# Editing a Helical Minibinder Against a Spider EF-Hand Protein

The target is an EF-hand domain-containing protein from Nephilidae, a family of orb-weaving spiders; the sequence shown may be only one domain of it.

Target sequence: MAISKDRPKDLEDTFDIMCETNQSVDGKLSVANVKKWFRHAEVVGLATGINDKDVENAFTKVSKDKKSVDFEEFKKMVENLARSRKSDPNDLFAQLSLTVPPAVQEAIDSMKENVETL

Starting binder, 83 residues: NRFFKLQEEIAAILEEEIKKLEKEVEGNPELEKLVYEARILLEYYVHLIRKSKKNPKYIKRLIRIKRALIKLIAMIIRKIEKQ

Every structure and every binding outcome below is computed, and nothing here was measured in a laboratory.

## 1. Tyr44Met

Tyr44 sits in helix 2 of the binder, where its ring lies against the target's Val100, Pro101 and Val104. Can the flexible, unbranched side chain of methionine do the same work?

Result: The edit is predicted to diminish binding greatly, so the starting design remains the current lead. The model no longer settles on a dependable placement for Met44, so it shows no contacts to compare. A likely reason is that methionine, though hydrophobic, lacks the broad, flat face of an aromatic ring.

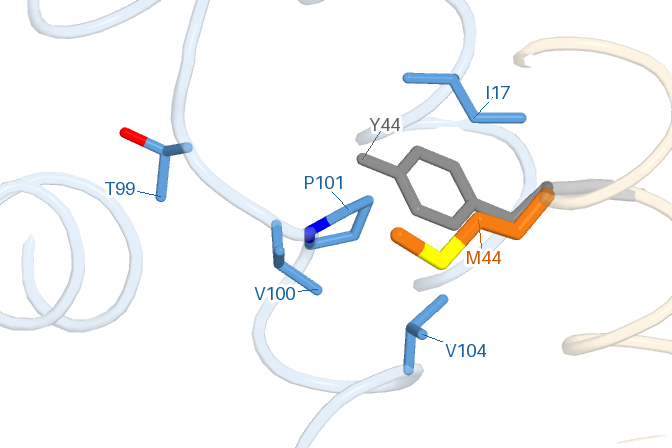
Tyr44Met laid onto the earlier design's pose, with the old side chain in gray, the new one in orange and the target's Ile17, Thr99, Val100, Pro101 and Val104 in blue. These views use one predicted model apiece and draw its polar contacts as dashes; the text goes by what most predictions agree on, which may be fewer bonds.

## 2. Tyr36Leu

Tyr36, also in helix 2, packs against the target's Gln23 and hydrogen-bonds to it. What happens if leucine takes its place, giving up both the hydrogen bond and the ring?

Result: This design is predicted to bind far better, and Leu36 is carried forward in the new lead. Leu36 still packs on Gln23, and the binder's Glu43 now packs on the target's Glu20. The hydrogen bond seems to have been worth little here, perhaps because the bulky ring that came with it suited the spot poorly.

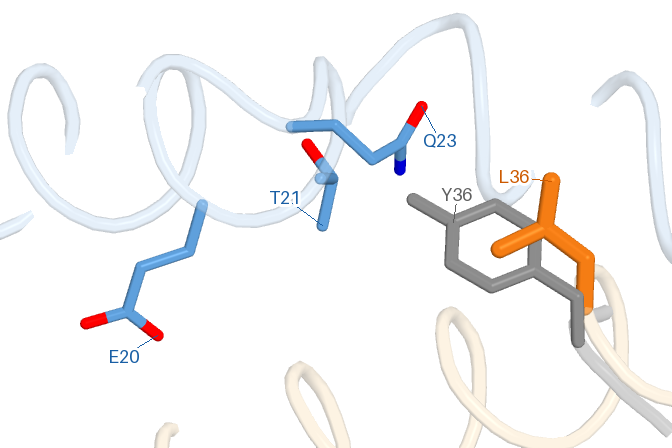
Tyr36Leu beside the target's Glu20, Thr21 and Gln23.

## 3. Tyr44Leu

Back to position 44, where Tyr44 still covers Val100, Pro101 and Val104 on the target. Leucine is hydrophobic too, but compact and branched. Is that shape a better substitute?

Result: Binding is predicted to be far worse, and the current lead keeps Tyr44. The binder settles in a different pose, in which Leu44 makes only slight contact with the target's Met111. Like methionine, leucine offers greasiness without a ring, which hints that hydrophobicity alone is not enough at this position.

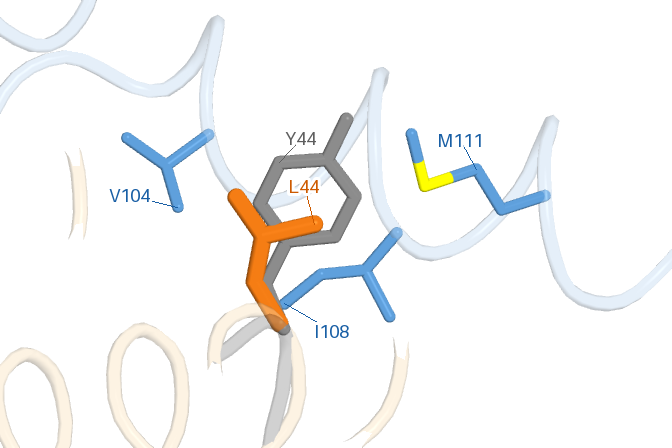
Tyr44Leu in its new pose, with the old binder laid onto it and the target's Val104, Ile108 and Met111 drawn.

## 4. Ile40Val/Arg61Phe

Two edits arrive together. Ile40, in helix 2, packs on the target's Thr21, Ala103 and Val104; valine is the same kind of side chain, one carbon smaller. Arg61, in helix 3, packs on Val100, and its side chain hydrogen-bonds to the backbone of Leu98; phenylalanine would trade that polar reach for a ring. Does the interface tolerate the pair?

Result: The pair is predicted to diminish binding greatly, and neither edit is kept. The model gives no dependable placement for either new side chain. Phenylalanine cannot replace the arginine's hydrogen bond, which may matter, but the two edits were never separated, so the blame can't be assigned.

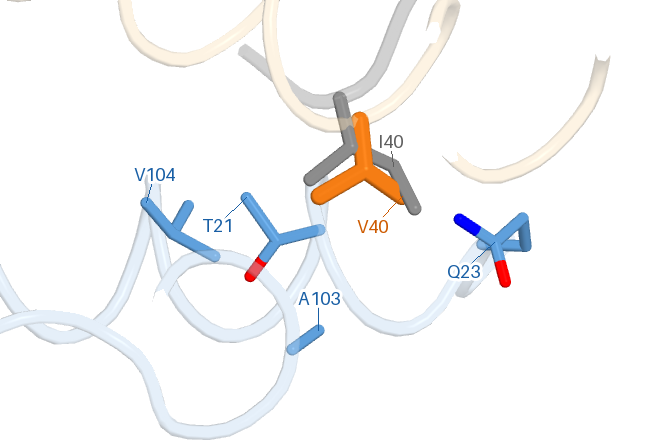
Ile40Val beside the target's Thr21, Gln23, Ala103 and Val104.

## 5. Ile65Gln

Ile65 is in helix 3 and only grazes the target's Val104 and Ile108. With so little contact at stake, can the position accept a polar glutamine?

Result: No; this design is predicted to bind far worse, and Ile65 stays. The placement of the new side chain is too uncertain to read contacts from. Glutamine puts a polar group near hydrophobic neighbors, a plausible cost, though the slight original contact doesn't by itself explain so large a drop.

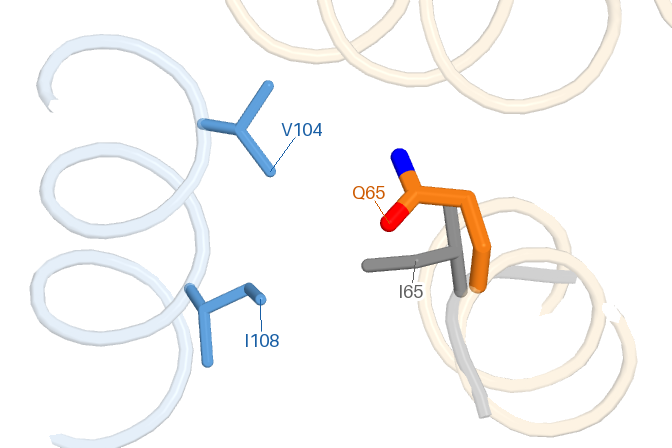
Ile65Gln laid onto the earlier design's pose, with the target's Val104 and Ile108.

## 6. Lys71Arg

Lys71, in helix 3, lightly touches the target's Met111. Arginine keeps the positive charge and adds a larger head group. Is this as conservative as it looks?

Result: The edit is predicted to diminish binding greatly, so Lys71 remains in the lead. The binder shifts to another pose, where Arg71 packs on the target's Asp16 and Ile17 and forms a salt bridge with Asp16. A new salt bridge evidently doesn't guarantee a better prediction, and the contacts don't explain why so mild a swap goes with such a shift.

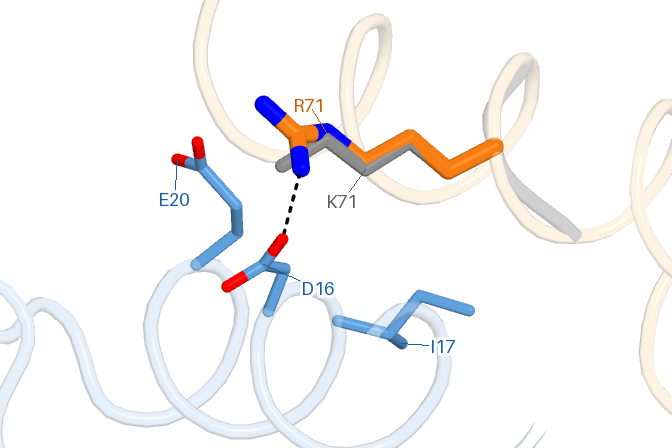
Lys71Arg in its new pose, with the old binder laid onto it and the target's Asp16, Ile17 and Glu20 drawn.

## 7. Leu72Val

Leu72, in helix 3, packs on the target's Met111. Does trimming it to valine cost anything?

Result: Binding is predicted to stay about the same, and the lead is unchanged. Val72 still packs on Met111, although the binder's Leu41 loses its contact with the target's Val104. Valine is smaller but just as hydrophobic, which may be why the position tolerates it.

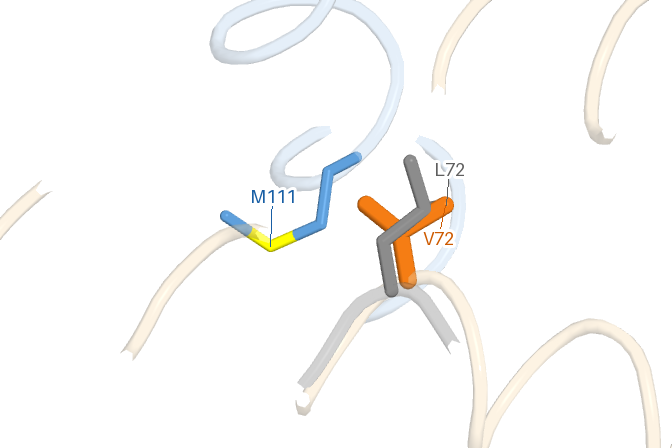
Leu72Val beside the target's Met111.

## 8. Glu43Leu

Glu43 is in helix 2, packed against the target's Glu20, so two negative charges sit close together. What if the binder's side becomes a neutral, hydrophobic leucine?

Result: The edit is predicted to boost binding, and Leu43 joins Leu36 in the new lead. Leu43 packs on the same Glu20. With the contact preserved, the likeliest gain is relief from the repulsion between like charges.

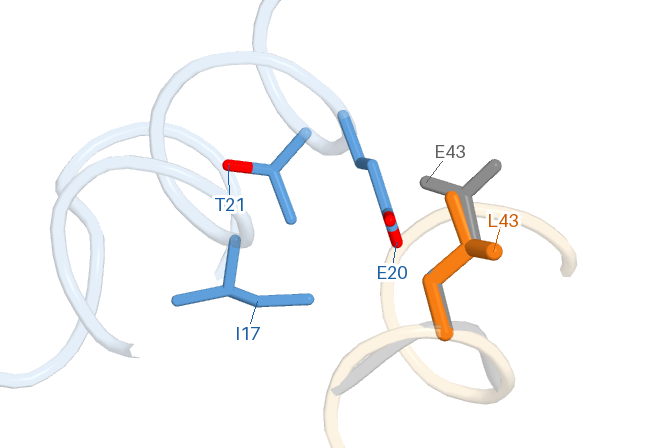
Glu43Leu beside the target's Ile17, Glu20 and Thr21.

## 9. Ala68Tyr

Ala68, in helix 3, barely reaches the target's Ile108 and Met111. Would a large tyrosine put the space to better use?

Result: It is predicted to bind about as well as the lead, which keeps Ala68. Tyr68 does pack on Ile108, Met111 and Lys112, so the added contact is real in the model. It brings no predicted gain, and the contacts don't show what offsets it.

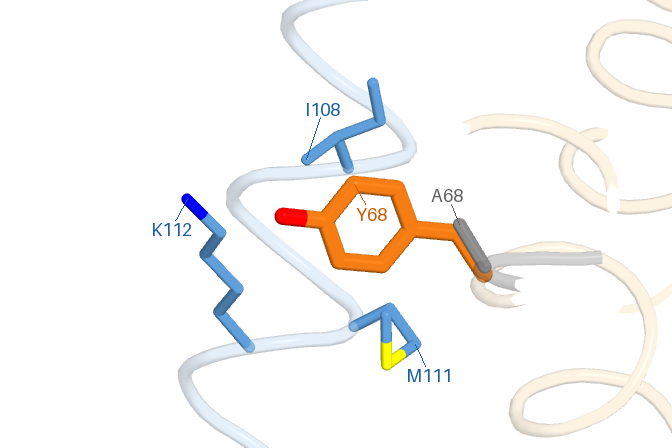
Ala68Tyr beside the target's Ile108, Met111 and Lys112.

## 10. His47Phe/Tyr58Trp

Another pair, this time swapping ring for ring. His47, in helix 2, packs on the target's Asp13 and Ile17; Tyr58, in helix 3, packs on Leu98. Do more hydrophobic or larger aromatics improve on them?

Result: Together they are predicted to bind better, and both Phe47 and Trp58 are carried forward. Each new ring packs on the same target residues as the old one, and the binder's Lys51 gains a salt bridge with Asp13. Greater hydrophobic surface is a reasonable explanation, but the pair doesn't reveal which edit helps, or whether both do.

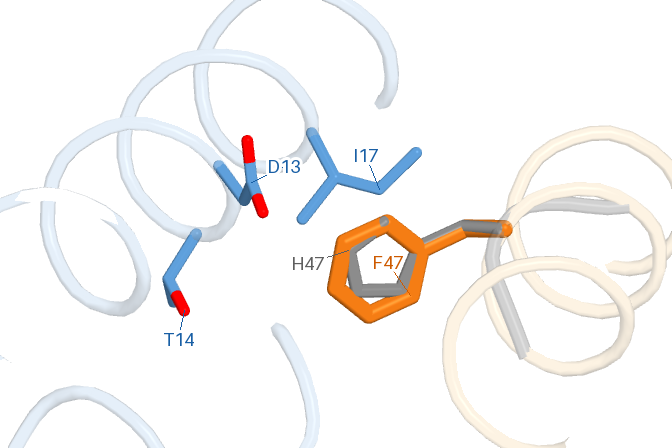
His47Phe beside the target's Asp13, Thr14 and Ile17.

## 11. Glu37Tyr/Leu43Met

Both edits fall in helix 2. Glu37 packs on the target's Ala107, while Leu43 packs on Glu20. Can tyrosine and methionine widen these contacts to any benefit?

Result: The pair is predicted to leave binding about the same, so neither is adopted. Tyr37 packs on Glu106, Ala107 and Ser110, and Met43 on Glu20 and Thr21. Meanwhile Leu41 loses Val104 and Tyr44 loses Val100, losses that may cancel the new contacts.

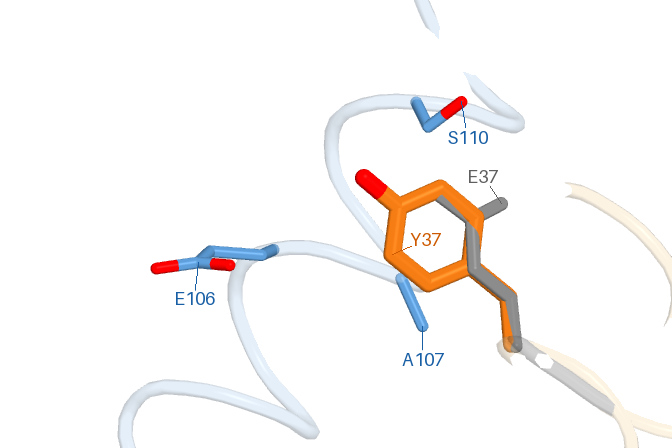
Glu37Tyr beside the target's Glu106, Ala107 and Ser110.

## 12. Phe47Val

Phe47 now packs on the target's Asp13 and Ile17. Is the ring needed, or will a small hydrophobic valine do?

Result: This design is predicted to bind far worse, and Phe47 stays. Val47 still touches Asp13 and Ile17, but contacts disappear elsewhere: Leu36 with Gln23, Leu41 with Val104, and Tyr44 with Val100. Valine's smaller size probably leaves this part of the interface underfilled.

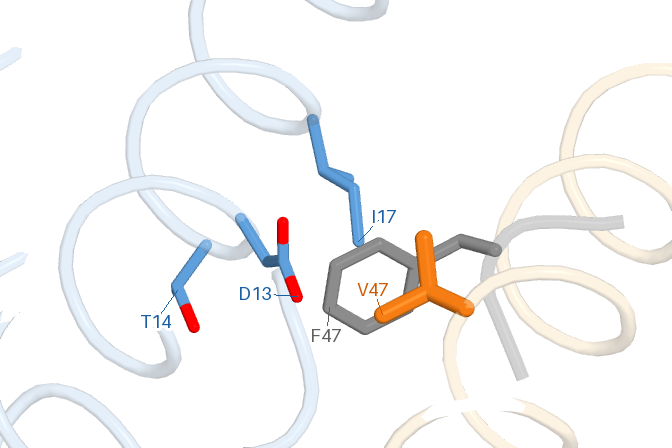
Phe47Val beside the target's Asp13, Thr14 and Ile17.

## 13. Lys57Tyr

Lys57, near the start of helix 3, lightly touches the target's Ile3 and Leu98. Would tyrosine secure this edge?

Result: Binding is predicted to be much the same, and Lys57 is retained. Tyr57 packs on Ala2 and Leu98, the side chain of Asn55 hydrogen-bonds to the backbone of Ala2, and Met75 reaches Leu118. Contacts at this edge may simply add little.

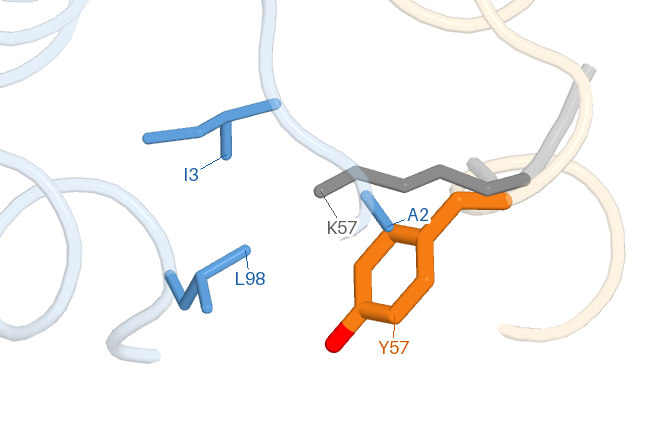
Lys57Tyr beside the target's Ala2, Ile3 and Leu98.

## 14. Ala68Phe

Position 68 returns, with Ala68 still only skimming Ile108 and Met111. Does a ring without tyrosine's hydroxyl group fare differently?

Result: It is predicted to perform on a par with the lead, so alanine stays. Phe68 packs on Ile108, Met111 and Lys112, as tyrosine did, while Leu41 loses Val104. Filling this spot appears optional, with or without the hydroxyl.

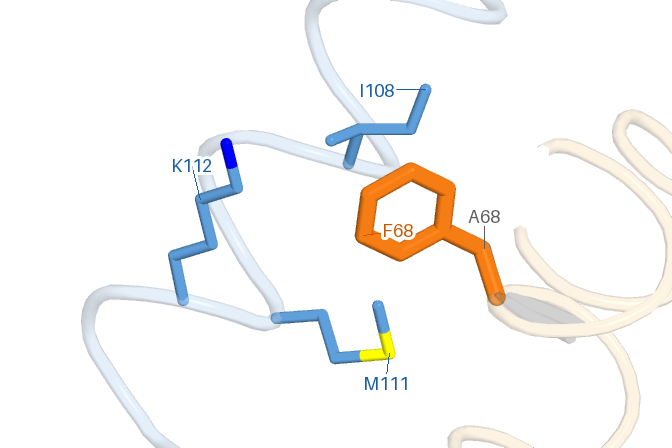
Ala68Phe beside the target's Ile108, Met111 and Lys112.

## 15. Leu41Phe/Pro56Asp

Leu41, in helix 2, packs on the target's Val104 and Ala107. Pro56, at the start of helix 3, packs on Met1. Can the first take a ring and the second a negative charge?

Result: The pair is predicted to diminish binding, and both original residues stay. Phe41 packs on Val104, Ala107 and Ile108, but Asp56 has no steady contact and Ile40 loses Val104. A charged aspartate is a poor partner for hydrophobic Met1, though the larger ring at 41 could equally be at fault.

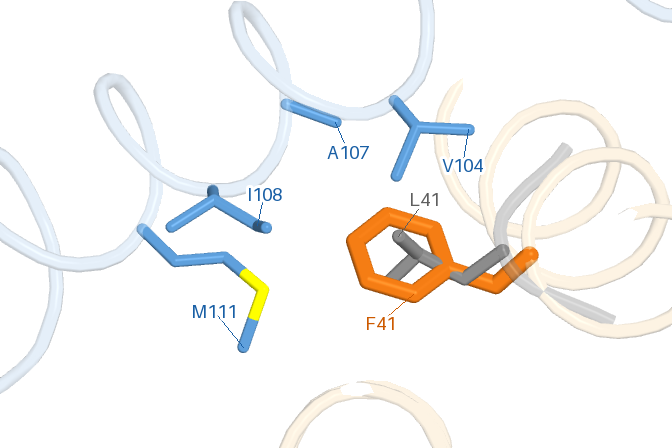
Leu41Phe beside the target's Val104, Ala107, Ile108 and Met111.

## 16. Asn55Asp/Lys71Glu

Asn55, in the loop before helix 3, grazes the target's Met1, Ala2 and Ile3; Lys71 grazes Met111. Does adding negative charge at both places matter?

Result: Hardly; binding is predicted to be about the same, and the lead stands. Asp55 makes no steady contact, while Glu71 packs on Met111. Both original contacts were slight, which may be why changing them costs so little.

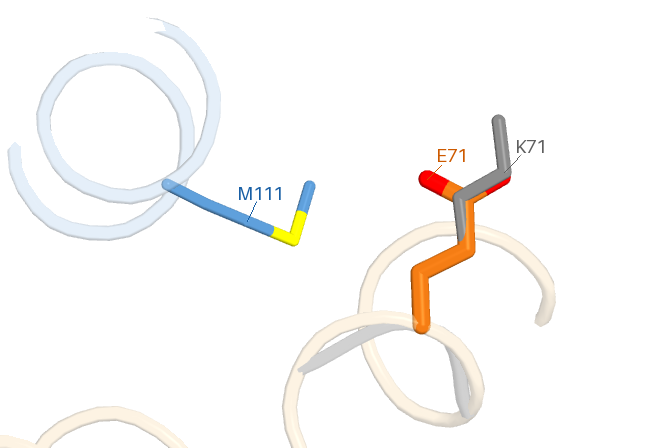
Lys71Glu beside the target's Met111.

## 17. Leu36Glu/Leu72Gln

Leu36 packs on the target's Gln23 and Leu72 on Met111. Can both hydrophobic residues become polar?

Result: The pair is predicted to bind about as well as the lead, which is left unchanged. Glu36 hydrogen-bonds to Gln23 and Gln72 still packs on Met111. Lys57 gains Met1, Met75 and Lys79 gain Leu118, and Leu41 loses Val104. Gln23 is itself polar, so a polar partner there is reasonable.

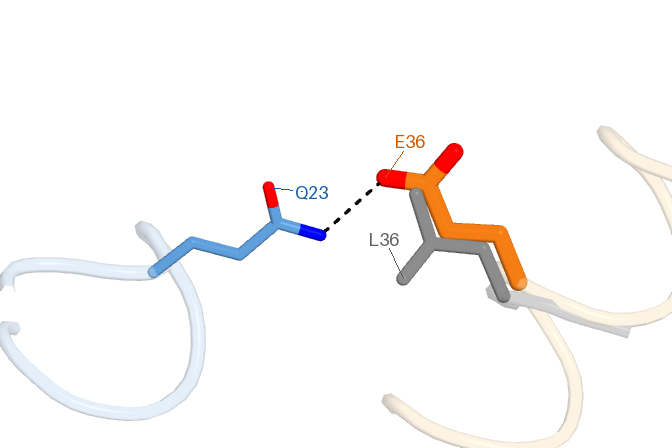
Leu36Glu beside the target's Gln23.

## The best design

The overall best carries Tyr36Leu, Glu43Leu, His47Phe and Tyr58Trp, and is predicted to bind far better than the starting design.

Final binder: NRFFKLQEEIAAILEEEIKKLEKEVEGNPELEKLVLEARILLLYYVFLIRKSKKNPKWIKRLIRIKRALIKLIAMIIRKIEKQ

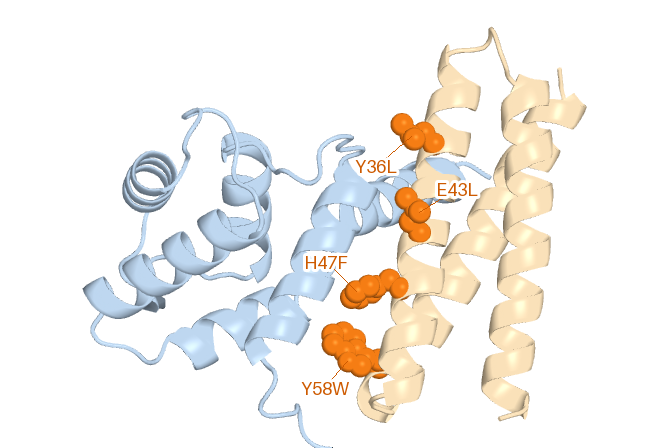
The whole final complex, with the target in pale blue, the binder in pale orange and the side chains that differ from the start as orange spheres.

## What this target wants from a binder

The predictions favor a mostly hydrophobic face on helix 2. Position 44 needs its tyrosine against Val100, Pro101 and Val104, since neither methionine nor leucine replaces it. Position 47 favors phenylalanine over valine against Asp13 and Ile17; its advantage over histidine was seen only alongside Tyr58Trp. Ile40 and Leu41 cover Val104 and its neighbors, and are best kept, though their edits were tested only in pairs.

Near Glu20, position 43 should avoid negative charge; leucine works, and methionine looks acceptable in a pair. At position 36, leucine is favored over tyrosine, while glutamate held up in a pair, so the spot need not be hydrophobic.

On helix 3, Trp58 packs on Leu98, and Arg61 reaches that residue's backbone. Position 65 should stay hydrophobic, and arginine is best avoided at 71. Position 72 accepts valine and, in a pair, glutamine. Lys51, paired with Asp10 and Asp13, was never edited, so its value is inferred from charge alone.

Finally, more contact is not automatically better: large rings at 57 and 68 touch more of the target without any predicted gain.